# Minibinder substitutions against a MarR family regulator

The target was a DNA-binding MarR family transcriptional regulator from Bacillota.

Target sequence: MNSSQAILLSHIYQSIEEHIEINRKYLEKTMALSGPSVTNLLNGLEKSGFITRSSNPDDGRNLRIDLTAKAKQFLSERSDAFSKSEELITQGMSDAEKAMFASLLTRAFENVEKQPPK

Starting binder sequence: MSELERIKKAAEFGIERAEKMTDEKIARLIVLLALSPLLVYVEEEGDEEAKKLYKKLKERAINIYNRFEEKQ

The two are predicted to dock like this:
């Protein structure tokens, strides 16, 4: 699975969890992709066994996309790997140390982001 | 501005910067550091809005990592 397919798969997953109706215009707009690009990515995901489609192929405005068990496992494994890395950042810190770390780090990002007053 | 709003803006800024980076090690580190204050806030406060935001930004972070894995 290439990067564009994985990104689309993740986006479809989040849209389903948020109960957002998925159609081609939605995917084109939210992914900043052309209609042919969306079609190619969806066909690839289906061929590789990550999704199934139940919508009328002649009416792309009403997509019914289901994630396969393969897709759910793929997404879960990526999420677990990320969580393990995140836990390592604060490993061995007390609650007080975590709070101070979070405060100082937030300030650091703010300092980098801030520009002269609007 | 509330503490959560500050943490949210900082996390979003860091993710946006990481989405544009080409150096894998720097991008991975920036992502983890950008999300760490939000995760700490979620764990301490149990705020459902913060949990939803963390989940959303986590998926963006994972997609950044995926782009680098394809270059292998």

All structures and effects on binding below were computed predictions, not measurements.

## Binder helices 1 and 2

Under p.Leu33Lys, the predicted interface became far weaker. Leu33, in binder helix 2, had rested against target Leu105 and Phe109, and the lysine candidate could not be placed reliably. Burying a charge against these nonpolar residues was probably costly.

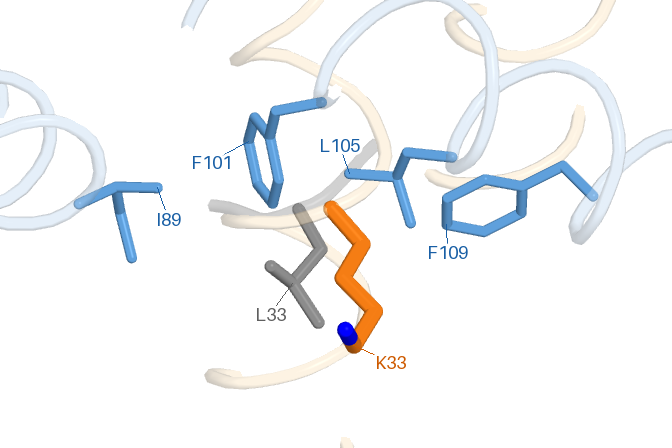
p.Leu33Lys overlaid on the parent pose near target Leu105 and Phe109, with the old side chain gray, the new one orange and target residues blue. Here and below, any dashes link polar atoms that lie close in one sampled model; the text goes by what most predictions agree on, which may be fewer bonds.

Predicted binding with p.Arg6Ser worsened sharply. In binder helix 1, Arg6 had lain against target Thr106 and formed a salt bridge with Glu110. No dependable complex emerged with serine, which presumably lacked the reach and charge to replace it.

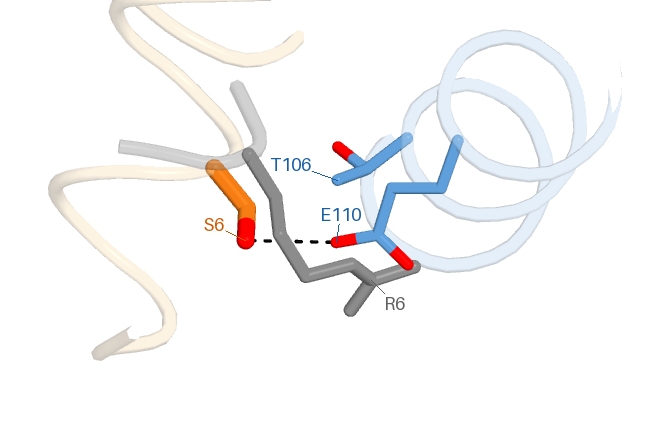
p.Arg6Ser beside target Thr106 and Glu110.

The p.Leu32Ala form was predicted to grip the target about as tightly as the parent sequence. Leu32, in helix 2, had covered target Phe82, Ser85, Glu86 and Ile89; alanine only grazed the last two. Binder Ser36 lost a backbone hydrogen bond to target Glu86, while binder Lys55 gained packing and a hydrogen bond with target Tyr13, perhaps compensating. The substitution was not kept.

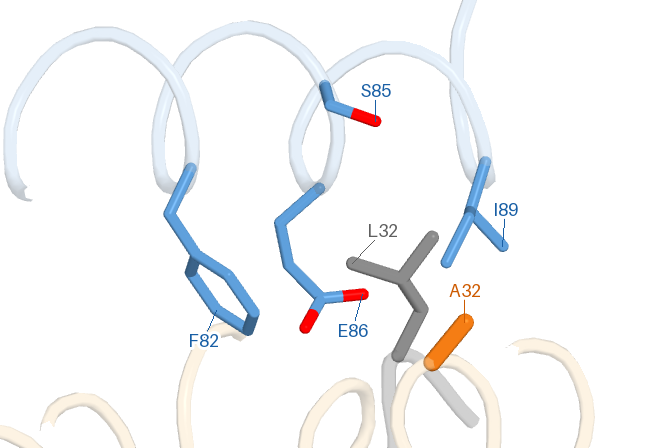
p.Leu32Ala beside target Phe82, Ser85, Glu86 and Ile89.

## Contacts across the binder's helices

The candidate with p.Leu32Asn, p.Pro37Gln and p.Arg67Leu was predicted to bind far less strongly. Its pose was unresolved. Polar amides had replaced both Leu32 and Pro37, which had sat against target Ala102 and Leu105, whereas Arg67 in binder helix 3 had only skimmed target Ser3 and Ile7. Lost nonpolar packing was a plausible cause, though no substitution was isolated.

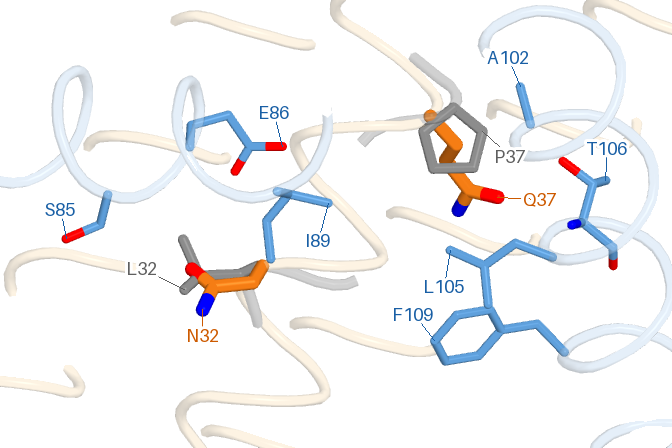
p.Leu32Asn and p.Pro37Gln overlaid on the parent pose near target Glu86, Ile89, Ala102 and Leu105.

Together, p.Phe13Lys, p.Leu32Ala and p.Ile62Glu made for a much worse predicted binder. Phe13 in helix 1 had met target Phe109, Val112 and Glu113, and Ile62 in helix 3 had met target Arg78 and Phe82. No convincing pose remained. Since p.Leu32Ala alone had been tolerated, suspicion fell on the new charges beside the target's aromatic rings.

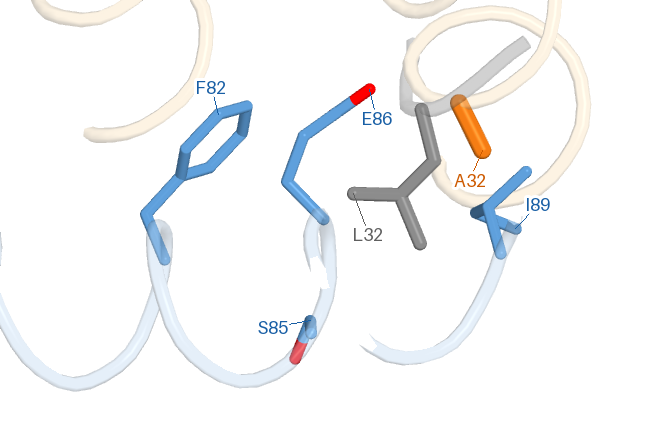
p.Leu32Ala overlaid on the parent pose near target Phe82, Glu86 and Ile89.

With p.Ala10Ser, p.Leu32Arg and p.Arg67Glu, the candidate was modelled as a far looser binder than the parent sequence. Ala10 in helix 1 had nestled against target Thr106 and Phe109. Added polarity there or at binder position 32 may have disturbed packing, but the placement was too uncertain to separate these from the charge reversal at position 67.

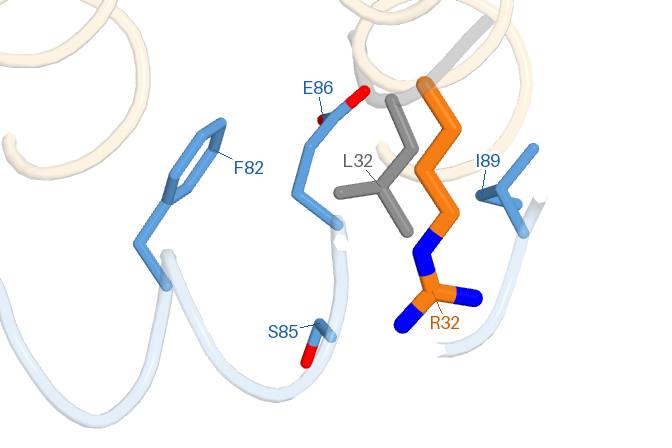
p.Leu32Arg overlaid on the parent pose near target Phe82, Ser85, Glu86 and Ile89.

Under p.Pro37Leu, the computed interface became weaker. Proline's contacts with target Ala102 and Leu105 gave way to an uncertain pose. Leucine was also nonpolar, so proline's compact ring or its effect on the shape of helix 2 may have mattered. The starting binder remained the parent sequence.

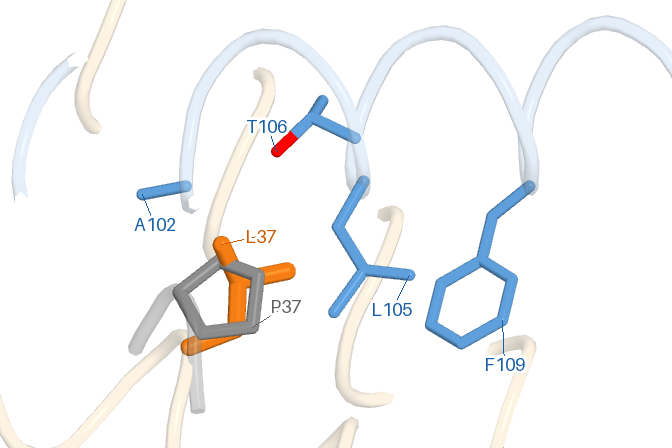
p.Pro37Leu beside target Ala102, Leu105, Thr106 and Phe109.

Predicted binding with p.Ile64Val improved greatly. Neither side chain at this helix 3 position touched the target consistently, so direct contact did not explain the result. Elsewhere, binder Tyr54 gained a hydrogen bond and Lys58 a salt bridge to target Glu86, and binder Tyr65 gained a hydrogen bond to target Ser85. Binder Val31, Ser36 and Lys58 lost contacts with target Phe82, Glu86 and Ser79, respectively. The smaller side chain may have let helix 3 settle differently. This candidate became the parent sequence.

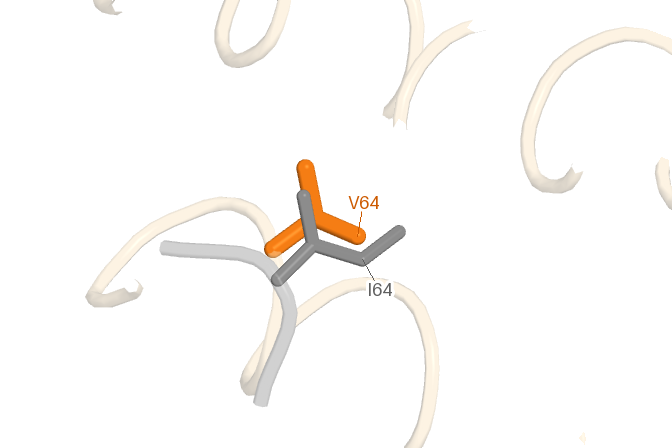
p.Ile64Val, with no target residue close enough to be drawn.

The form carrying p.Phe13Asn, p.Ile62Gln and p.Glu70Lys was predicted to grip the target much less tightly. It found no trustworthy pose. Glu70, in a binder loop, had scarcely reached target Met1, so lost hydrophobic packing at binder positions 13 and 62 seemed the likelier cause. Those positions had again changed together, leaving their shares unknown.

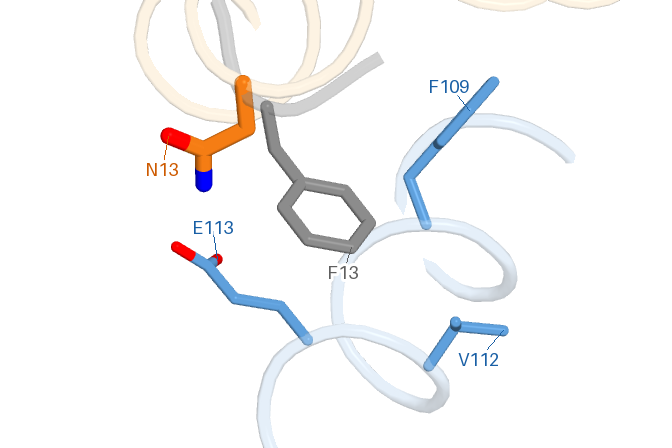
p.Phe13Asn overlaid on the parent pose near target Phe109, Val112 and Glu113.

## Packing around target Phe82 and Phe109

The p.Ile62Trp candidate was predicted to bind less strongly. Like isoleucine, tryptophan lay against target Arg78 and Phe82, but it traded Ser79 for Ser10 and Leu75. Hydrogen bonds from binder Lys58, Glu59 and Asn63 to target Ser83, Ser10 and Arg78, respectively, disappeared. The bulky ring probably displaced its neighbours.

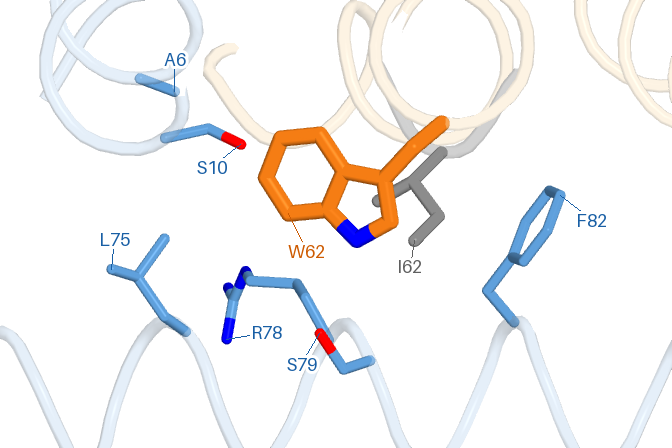
p.Ile62Trp among target Ser10, Leu75, Arg78, Ser79 and Phe82.

Against the target, p.Ala10Tyr made for a far worse binder in the prediction. Alanine had fitted against target Thr106 and Phe109; tyrosine left Thr106 and lay along Phe109, Glu110 and Glu113. The site appeared too tight for a large ring.

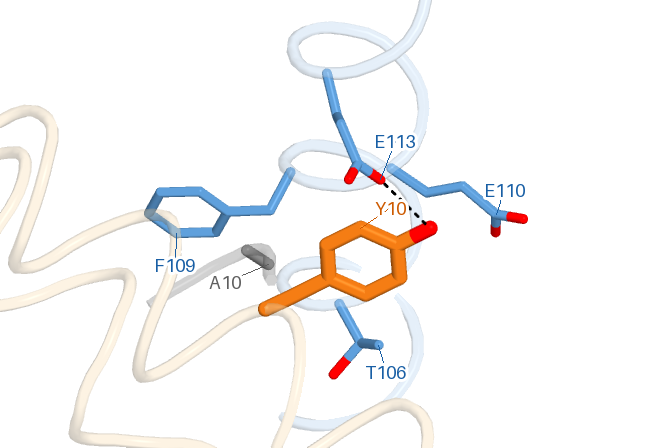
p.Ala10Tyr beside target Thr106, Phe109, Glu110 and Glu113.

Evaluated on the Val64 background, p.Leu32Ala gave a looser predicted binder than the parent sequence. Alanine again gave up target Phe82 and Ser85 and only brushed Glu86 and Ile89. This time binder Tyr54 and Lys58 lost their bonds to target Glu86, and binder Ala10 lost target Phe109, although the Ser36 and Lys58 hydrogen bonds lost with p.Ile64Val returned. The value of Leu32 apparently depended on the surrounding arrangement.

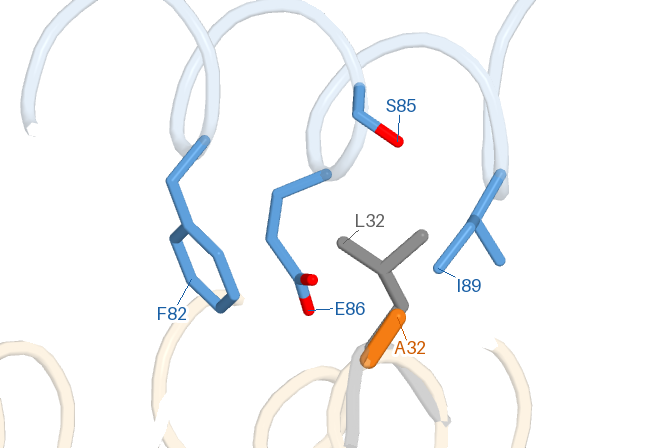
p.Leu32Ala beside target Phe82, Ser85, Glu86 and Ile89.

Under p.Ala61Gly, the modelled interface became weaker. Ala61 in helix 3 had pressed against target Phe82, which glycine hardly reached. Binder Val31 regained Phe82 and binder Lys56 formed a salt bridge with target Glu18, but these apparently did not offset the missing methyl group or glycine's poor helix propensity. The parent sequence was unchanged.

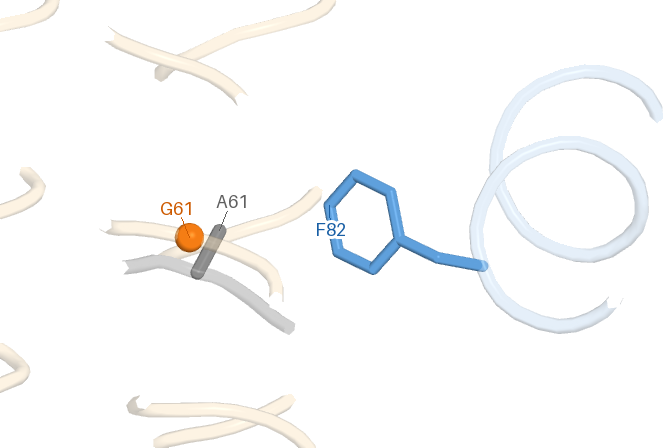
p.Ala61Gly beside target Phe82.

## The target surface from Arg78 to Phe109

Predicted binding with p.Asn66Phe improved. Asparagine, in binder helix 3, had touched target Arg78; phenylalanine kept that contact and added Ala81. The ring probably buried more of the arginine's aliphatic stem and the adjacent methyl group. The substitution was carried forward.

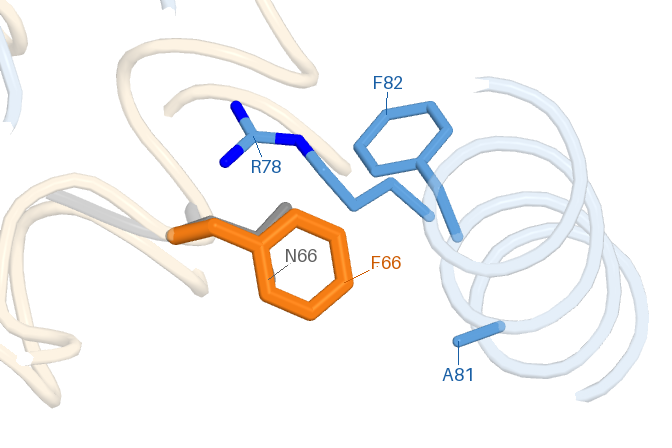
p.Asn66Phe beside target Arg78, Ala81 and Phe82.

The form with p.Tyr54Asn, p.Glu59Asp and p.Phe66Tyr was predicted to grip the target less tightly. In binder helix 3, the shorter Asn54 and Asp59 lost hydrogen bonds to target Glu86 and Ser10, respectively. Tyr66 bonded to the backbone of target Arg78 but left Ala81. Binder Lys58 also lost its salt bridge to target Glu86, while Lys55 gained one to target Glu17. No single substitution could be blamed, and none was kept.

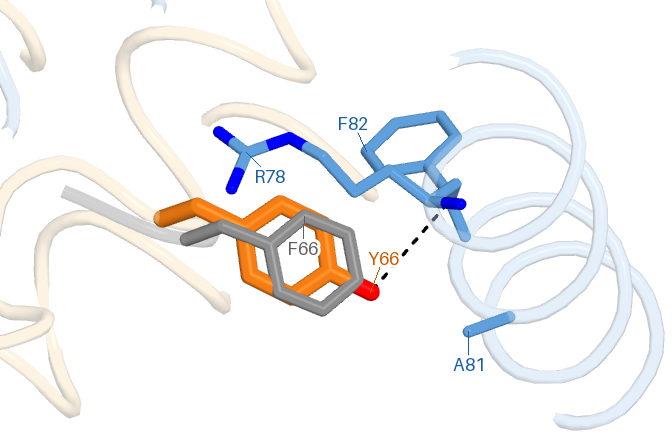
p.Phe66Tyr beside target Arg78, Ala81 and Phe82.

The candidate with p.Ser36Ile, p.Glu44Gln and p.Glu59Ile was predicted to bind more strongly. In helix 2, Ser36 had only skirted target Ile89, Thr90 and Phe101, whereas isoleucine settled against Glu86, Thr90, Phe101 and Leu105. Binder Gln44 hydrogen-bonded to the backbone of target Asp95, which glutamate had barely approached. Binder Ile59 kept target Gln14 and exchanged the Ser10 hydrogen bond for packing on Tyr13, while binder Asn63 took up Ser10. Greater nonpolar burial and less charge repulsion may have outweighed losses that included the salt bridge from binder Lys58 to target Glu86. Credit could not be divided, and all three entered the parent sequence.

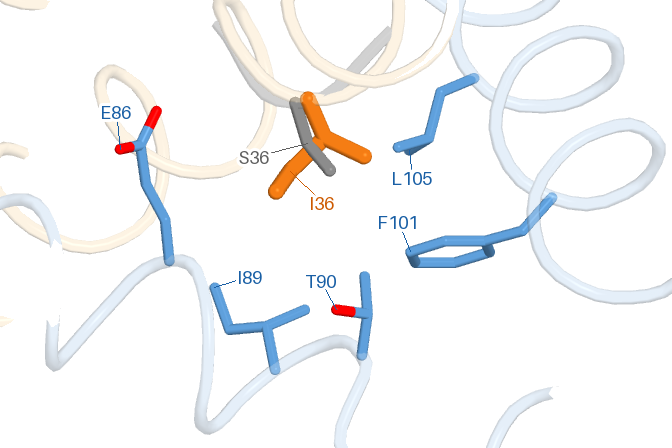
p.Ser36Ile among target Glu86, Ile89, Thr90, Phe101 and Leu105.

Against the target, p.Pro37Phe made for a worse predicted binder. The ring retained proline's contacts with target Ala102 and Leu105 and added Thr106 and Phe109. However, binder Ala10, Phe13 and Ile36 lost target Thr106, Phe109 and Leu105, respectively, although Ile36 gained Ile89. As with leucine, a larger residue seemed to fit poorly, and proline was retained.

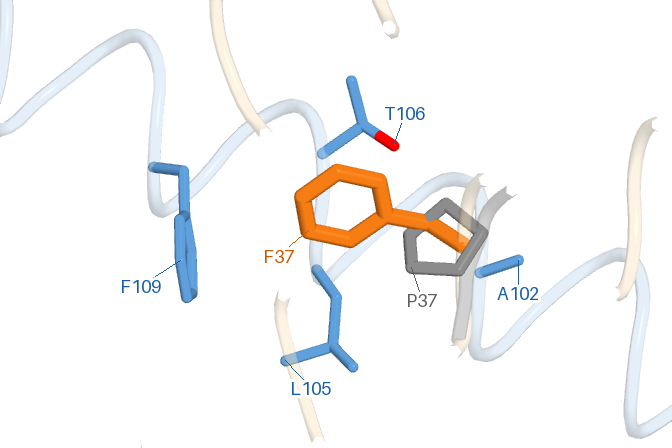
p.Pro37Phe beside target Ala102, Leu105, Thr106 and Phe109.

## What the predictions favored

The best design carried p.Ser36Ile, p.Glu44Gln, p.Glu59Ile, p.Ile64Val and p.Asn66Phe. It had a confidently modelled interface and was predicted to bind far better than the starting binder.

Final binder sequence: MSELERIKKAAEFGIERAEKMTDEKIARLIVLLALIPLLVYVEQEGDEEAKKLYKKLKIRAINVYFRFEEKQ

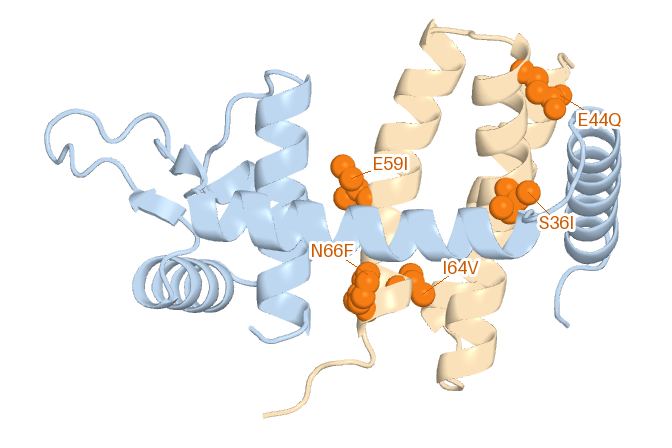
The final complex, with the target pale blue, the binder pale orange and the side chains that differ from the start as orange spheres.

The predictions favored closely fitted nonpolar side chains over two target patches. Around target Leu105 and Phe109, these were binder Phe13, Leu33, Ile36 and Pro37, with a small Ala10 against target Thr106. Around target Arg78 and Phe82, they were binder Leu32, Ala61, Ile62 and Phe66. Valine was preferred to isoleucine at binder position 64, apparently indirectly. Support for Phe13, Ile36, Gln44 and Ile59 came only from combined substitutions.

The favored polar contacts paired a long, positive binder Arg6 with target Glu110, and hydrogen-bonded binder Tyr54, Lys58 and Tyr65 to target Glu86, Ser79/Ser83 and Ser85, respectively. The predictions argued against charge at binder position 33, a short neutral residue at 6, glycine at 61, several polar replacements at once in the packed patches, and extra bulk at 10, 37 or 62, even where it reached more of the target.